The target was a YlxR domain-containing protein.

Target sequence: MKQRKVPLRKCIVTQEMRPKSELVRIVRTPEGEVELDLTGKKNGRGAYLSNSEECFLEAKKKDSISRHLQVKLTEEQYDQLEIERKKGRK

Starting minibinder sequence: HQQELEENLKIRRRAFRRMKRMLRRRLRKDGSKKAKKLLKKLEKAKSIDELMNFIKKNEEELIKLGLPTLDQIAYDENGNPLGFAWQVDQ

In silico complex, binder last:
Amino acid sequence: MKQRKVPLRKCIVTQEMRPKSELVRIVRTPEGEVELDLTGKKNGRGAYLSNSEECFLEAKKKDSISRHLQVKLTEEQYDQLEIERKKGRK
Amino acid sequence: HQQELEENLKIRRRAFRRMKRMLRRRLRKDGSKKAKKLLKKLEKAKSIDELMNFIKKNEEELIKLGLPTLDQIAYDENGNPLGFAWQVDQ
Repeated sequence: MKQRKVPLRKCIVTQEMRPKSELVRIVRTPEGEVELDLTGKKNGRGAYLSNSEECFLEAKKKDSISRHLQVKLTEEQYDQLEIERKKGRK
Repeated sequence: HQQELEENLKIRRRAFRRMKRMLRRRLRKDGSKKAKKLLKKLEKAKSIDELMNFIKKNEEELIKLGLPTLDQIAYDENGNPLGFAWQVDQ
């Protein structure tokens, strides 16, 4: 083949299949913590979101992460995740 | 059309072998009673669909043992599973 296909994952907010480089993983760890997983290898139930302010705002409005990770996130937790997302962008 | 279907089948069979082999190796290395019980269930899976069902049904136990789950599976554009993300990512 002249072109390699890039592995994809689904953004839980947009439902679109995207390359890893366009997504960020949020994980609920076995201890119950909900956090960003910048490596994609943290142990736990995870969900991928598009790496954008718009996607995280939509997730907060619809409470998408709580449903997908089977945990109740507060609005403050959504805000903290966005803060961490911005810090991880370089 | 038939060549495309055969290619999709090859992709799915490769994913099955790749993922099952990794889970088998990890469960054998763990050696706990829970790991041995899961290993018996794992060996019953004979296709990628059955393997994914095994992962779904045993997700929390797999997480407790530090093993990957459904959200860490990567896909191609046709929806074929390719393997766990780190097995296929660049």

All structures and binding effects described here were computed, and would need experiments to confirm them.

## Trial 1: Asp71Ser

Asp71, in a binder loop, formed a salt bridge with target Arg25 and lay against target Gly46, hydrogen-bonding to its backbone. Asp71Ser probably impaired binding, by prediction, so the starting design remained the parent, the best design so far. Serine kept the Gly46 contacts and hydrogen-bonded to Arg25, suggesting that the missing negative charge mattered.

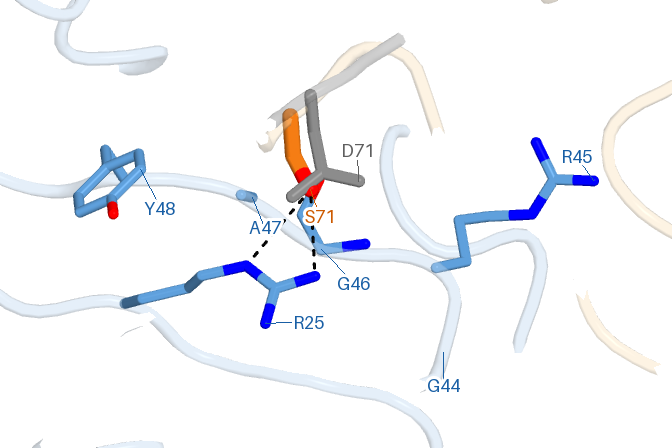
Asp71Ser near target Arg25 and Gly46, with the old side chain gray, the new one orange and target residues blue. Each close-up shows one of several predicted models, with close polar atoms joined by dashes; the text follows the consensus of the predictions, so the two can differ.

## Trial 2: Glu60Trp

Glu60, on the binder's third helix, made a salt bridge with target Arg28. With Glu60Trp, predicted binding improved, and the variant became the parent. Tryptophan rested against target Arg28, Thr29 and Arg45. Arginine can pack against aromatic rings, and this broader contact plausibly outweighed the lost charge pair.

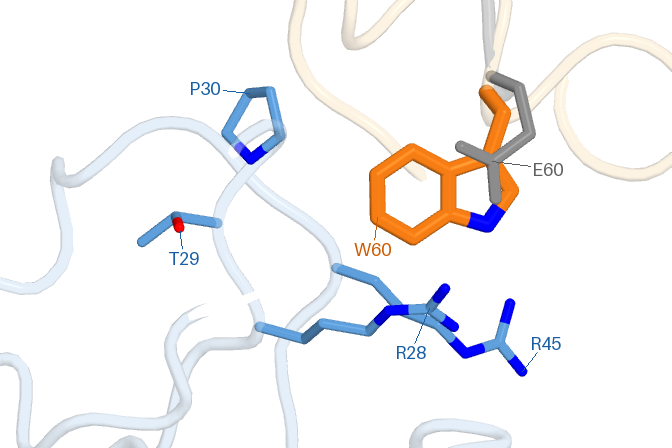
Glu60Trp beside target Arg28, Thr29 and Arg45.

## Trial 3: Ile63Thr

On the same helix, Ile63 nestled against target Pro30, Gly44 and Arg45, with a backbone hydrogen bond to Asn43. Ile63Thr likely disfavored complex formation, by a large computed margin, and was dropped. Threonine retained the Asn43 and Gly44 contacts but lost Pro30 and Arg45. It was probably too small and polar for this patch.

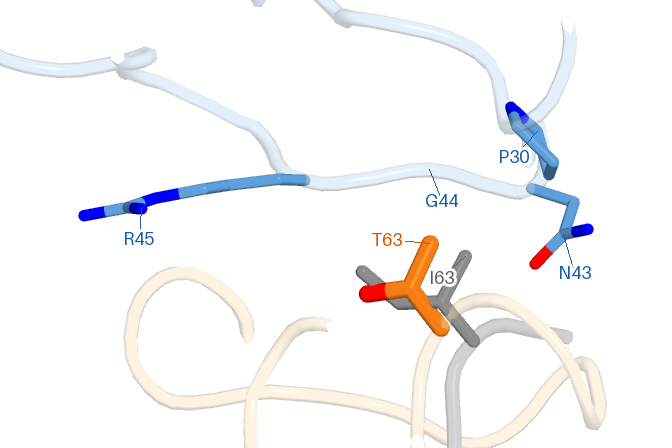
Ile63Thr among target Pro30, Asn43, Gly44 and Arg45.

## Trial 4: Thr69Ser/Ala74Val

The binder's loop residue Thr69 only grazed target Gly44 and Arg45, while Ala74, on its first strand, touched target Pro7. For Thr69Ser/Ala74Val, predicted binding was higher, and both edits were carried forward. Ser69 hydrogen-bonded to the Gly44 backbone, and Val74 reached target Arg9 as well as Pro7, although binder Gln72 lost its packing against target Arg25. Either new contact could have supplied the gain.

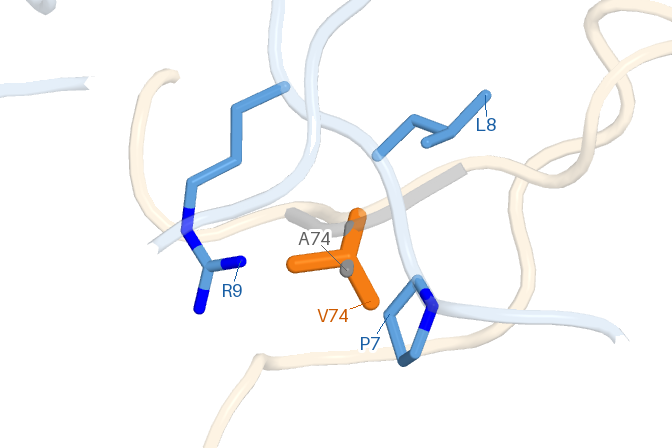
Ala74Val beside target Pro7, Leu8 and Arg9.

## Trial 5: Gly66His/Val74Trp

Gly66, in a binder loop, brushed target Asn43, and Val74 sat against target Pro7 and Arg9. Gly66His/Val74Trp was predicted to impair binding severely and was discarded. Histidine hydrogen-bonded to Asn43, tryptophan added target Leu8, Lys20, Leu23 and Tyr48, and nearby binder residues gained contacts too. These additions did not explain the loss; crowding at position 74 or removal of a flexible glycine might.

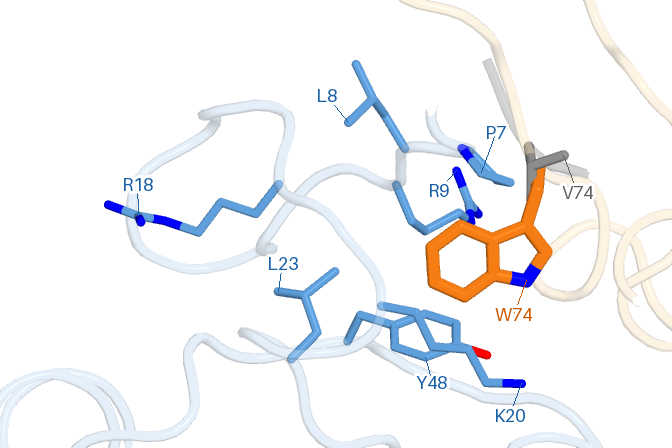
Val74Trp among target Pro7, Arg9, Lys20, Leu23 and Tyr48.

## Trial 6: Val74Ala/Glu77Gln

Binder Val74 contacted target Pro7 and Arg9, while the binder's loop residue Glu77 scarcely reached target Gln3 and Leu8. With Val74Ala/Glu77Gln, modelled binding was essentially unaffected, and the parent stayed. Both new residues made only glancing contacts, and binder Gln72 again leaned on target Arg25. Valine thus seemed dispensable, hinting that Ser69 mattered more in trial 4, though neither trial isolated it.

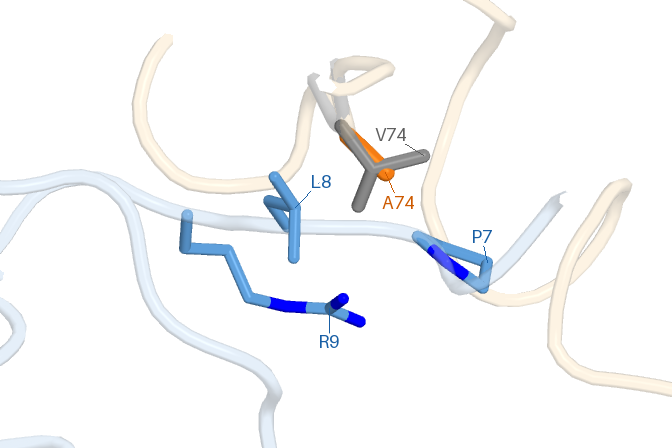
Val74Ala beside target Pro7, Leu8 and Arg9.

## Trial 7: Glu59Phe

Glu59, on the binder's third helix, lay against target Arg45 and formed a salt bridge with it. Glu59Phe was computed to strongly disfavor complex formation and was rejected. The variant could not be placed reliably on the target, so its contacts were unknown. The charge pair may have helped anchor the helix.

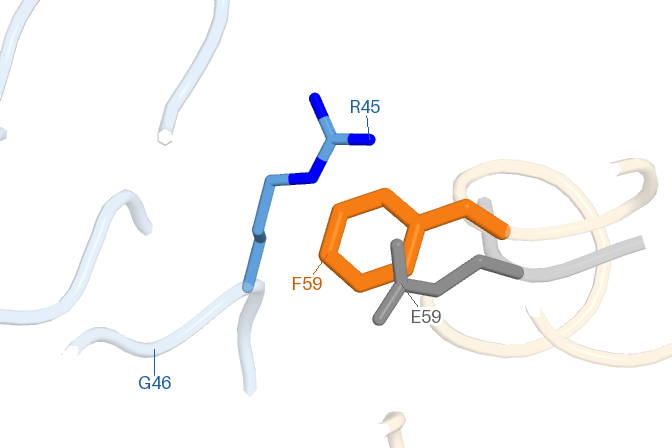
Glu59Phe near target Arg45 and Gly46.

## Trial 8: Gln72Tyr

Gln72, in a binder loop, hydrogen-bonded to the backbone of target Gly40. For Gln72Tyr, predicted binding was lower, and glutamine stayed. Tyrosine packed against target Arg25 and Lys41 and hydrogen-bonded to Arg25 and the backbone from Gly40 to Lys42. The richer contacts left the decline unexplained.

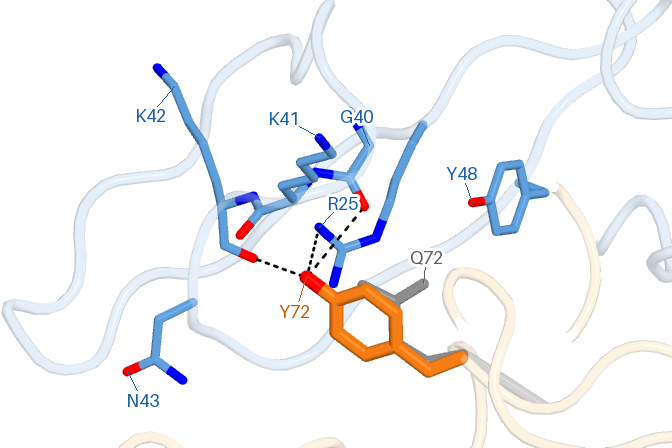
Gln72Tyr near target Arg25, Gly40, Lys41 and Lys42.

## Trial 9: Glu59Asn/Ile63Arg

Binder Glu59 paired with target Arg45, and binder Ile63 covered target Pro30, Gly44 and Arg45. Glu59Asn/Ile63Arg probably impaired binding, with a large predicted loss, and was set aside. No dependable bound arrangement emerged. Removing an acid and adding a positive charge near Arg45 could have caused repulsion, but the edits' effects could not be separated.

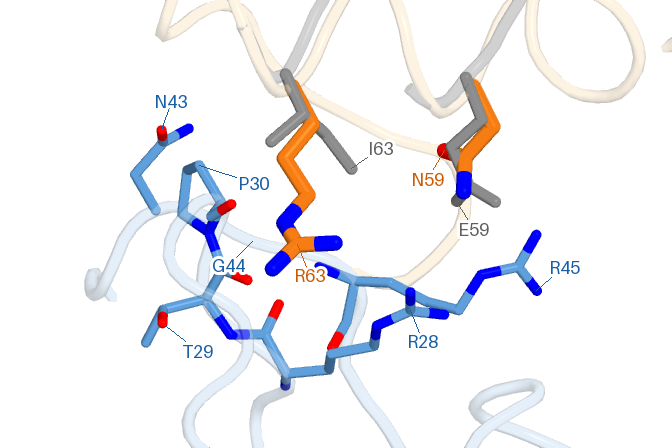
Glu59Asn/Ile63Arg laid onto the parent's pose, near target Arg28, Pro30, Gly44 and Arg45.

## Trial 10: Ser69Tyr

Binder Ser69 hydrogen-bonded to the backbone of target Gly44. With Ser69Tyr, predicted binding suffered greatly, so serine was retained. Tyrosine lost that bond and rested against target Arg45. A hydroxyl on a short side chain apparently suited this close approach to the target backbone better than one at the far end of a ring.

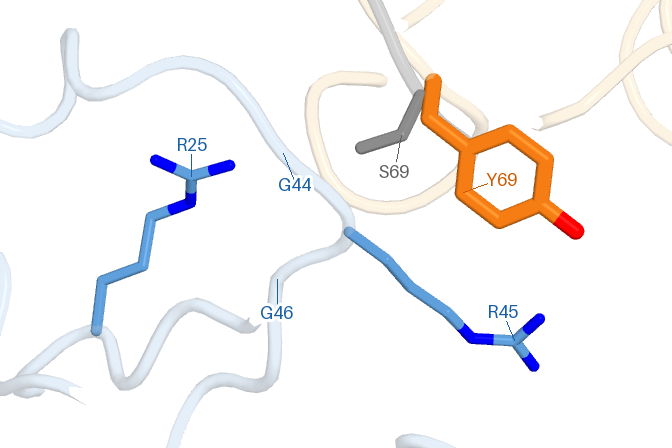
Ser69Tyr beside target Gly44 and Arg45.

## Trial 11: Asp71Asn/Ile73Val

Binder Asp71 engaged target Arg25 and Gly46, whereas Ile73, on the binder's first strand, had no lasting target contact. Asp71Asn/Ile73Val likely disfavored complex formation, as modelled, and was not kept. Asparagine replaced the salt bridge with a hydrogen bond and touched target Gly46 and Tyr48, but lost the bond to the Gly46 backbone. Val73 stayed uninvolved. As in trial 1, losing the charge was a plausible cause, though valine may have contributed.

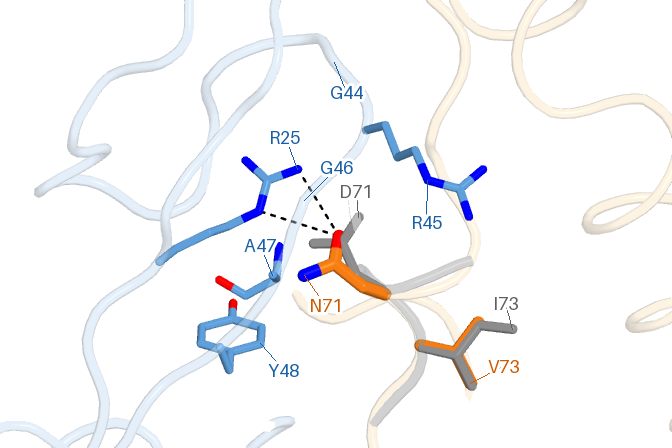
Asp71Asn/Ile73Val with target Arg25, Gly46 and Tyr48.

## Trial 12: Ala85Ser/Trp86Ala

In a binder loop, Ala85 lightly touched target Arg9. Its neighbor Trp86, which had met target Lys41 in the starting design, had no stable target contact in the parent. For Ala85Ser/Trp86Ala, computed binding was higher, giving a new parent. Ser85 hydrogen-bonded to Arg9, while Ala86 made no persistent contact. The new bond, the removal of an idle bulky ring, or both may have helped.

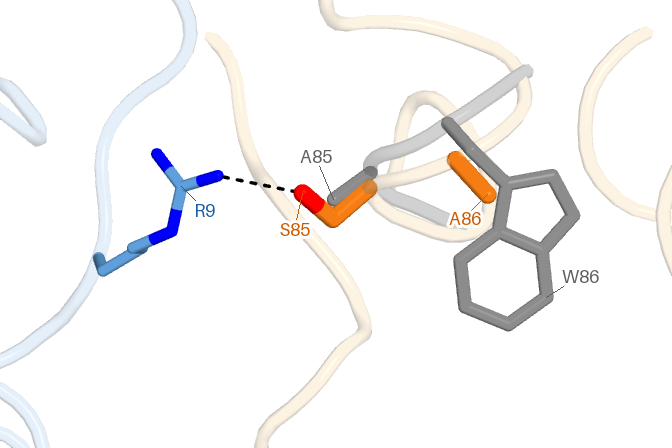
Ala85Ser/Trp86Ala near target Arg9.

## Trial 13: Ser69Glu/Tyr75Ile

Binder Ser69 bonded to target Gly44. Tyr75, on the binder's first strand, shared a backbone hydrogen bond with target Leu8 and leaned on target Met17. Ser69Glu/Tyr75Ile was predicted to impair binding sharply and was dropped. Isoleucine preserved those contacts and added packing against Leu8. Glutamate gained a salt bridge with target Arg25 but lost the Gly44 hydrogen bond. That loss echoed trial 10, although removing the aromatic ring could also have been costly.

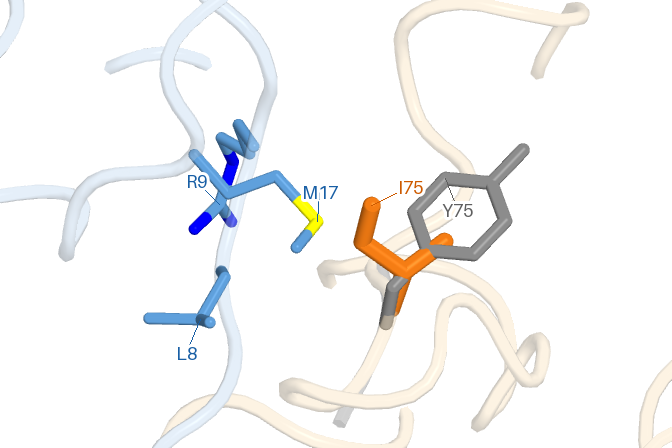
Tyr75Ile beside target Leu8, Arg9 and Met17.

## Trial 14: Val74Tyr

Binder Val74 lay against target Pro7 and Arg9. With Val74Tyr, modelled binding suffered heavily, and the parent stood. Tyrosine touched the same residues, so the contacts offered no explanation. Together with the alanine and tryptophan variants, the result suggested that this site suited small side chains better than large rings.

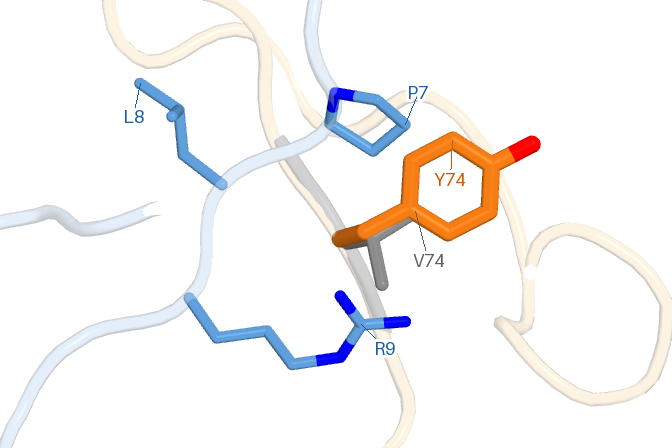
Val74Tyr beside target Pro7, Leu8 and Arg9.

## Trial 15: Ile63Leu/Gly66Lys

Binder Ile63 fitted against target Pro30, Gly44 and Arg45, and binder Gly66 skimmed target Asn43. Ile63Leu/Gly66Lys likely disfavored complex formation, according to the prediction, and was discarded. Leucine lost Pro30, as threonine had, and lysine hardly engaged Asn43. Isoleucine's shape may have mattered, though replacing glycine with a positive residue near a basic surface was another possible cause.

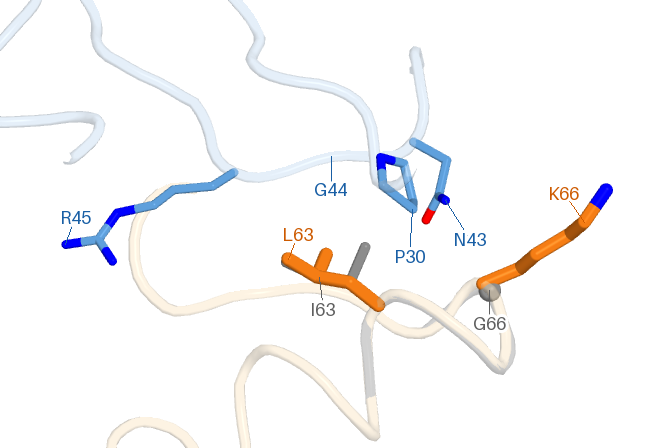
Ile63Leu/Gly66Lys near target Pro30, Asn43, Gly44 and Arg45.

## Trial 16: Asp71Leu/Gln72Thr

Binder Asp71 held target Arg25 and Gly46, and binder Gln72 bonded to target Gly40. For Asp71Leu/Gln72Thr, predicted binding was much lower, and neither edit was kept. Leucine made no sustained contact, and threonine touched target Arg9 instead of Gly40. Binder Trp60, Ile63 and Ser69 also lost interactions, suggesting that this loop helped seat the neighboring interface.

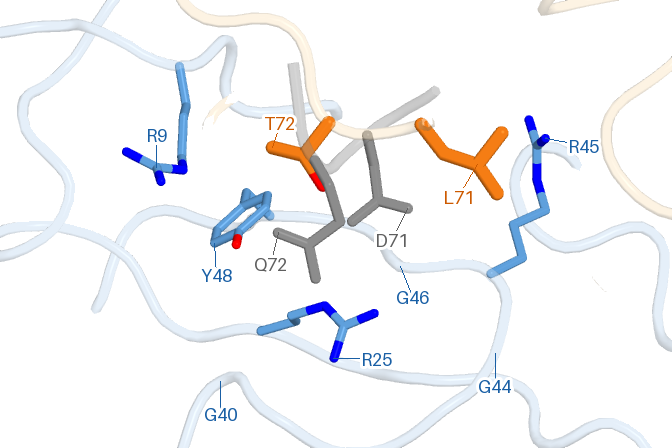
Asp71Leu/Gln72Thr near target Arg9, Arg25, Gly40 and Gly46.

## What the target wants from a binder

The best design came from trial 12 and carried Glu60Trp/Thr69Ser/Ala74Val/Ala85Ser/Trp86Ala. It was predicted to bind far better than the start, with a confidently modelled interface.

Final sequence: HQQELEENLKIRRRAFRRMKRMLRRRLRKDGSKKAKKLLKKLEKAKSIDELMNFIKKNEWELIKLGLPSLDQIVYDENGNPLGFSAQVDQ

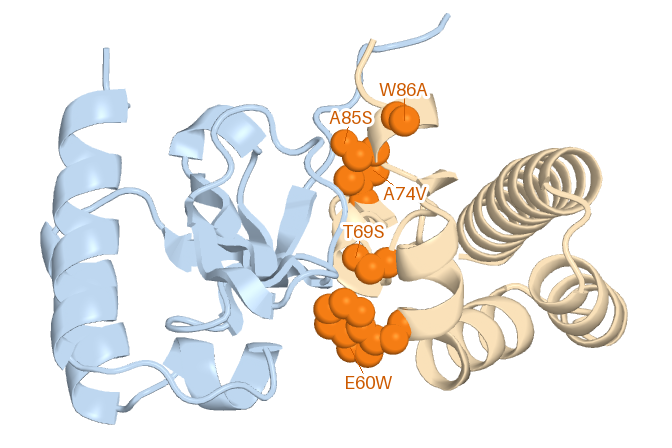
The final complex, with the target pale blue, the binder pale orange and side chains that differ from the start as orange spheres.

The predictions favored acidic binder residues facing the target's arginines: Glu59 with Arg45 and Asp71 with Arg25. Against target Arg28, Pro30 and Arg45, they favored close packing from tryptophan at binder position 60 and isoleucine at 63. In the binder's loops, they preferred Ser69 and Gln72 for bonding to the target backbone, and Ser85, tested only alongside Ala86, for bonding to target Arg9.

Along target Pro7 to Arg9, the favored binder had alanine or valine at 74 and backbone pairing through Tyr75. Binder Leu82 and Val88 covered Pro7, and binder Asp89 paired with Arg9, though these were never varied.

The predictions argued against bulky rings at binder positions 69, 72 and 74, against removing the acids at 59 and 71, and against a small polar residue at 63. Extra contacts alone did not reliably improve predicted binding.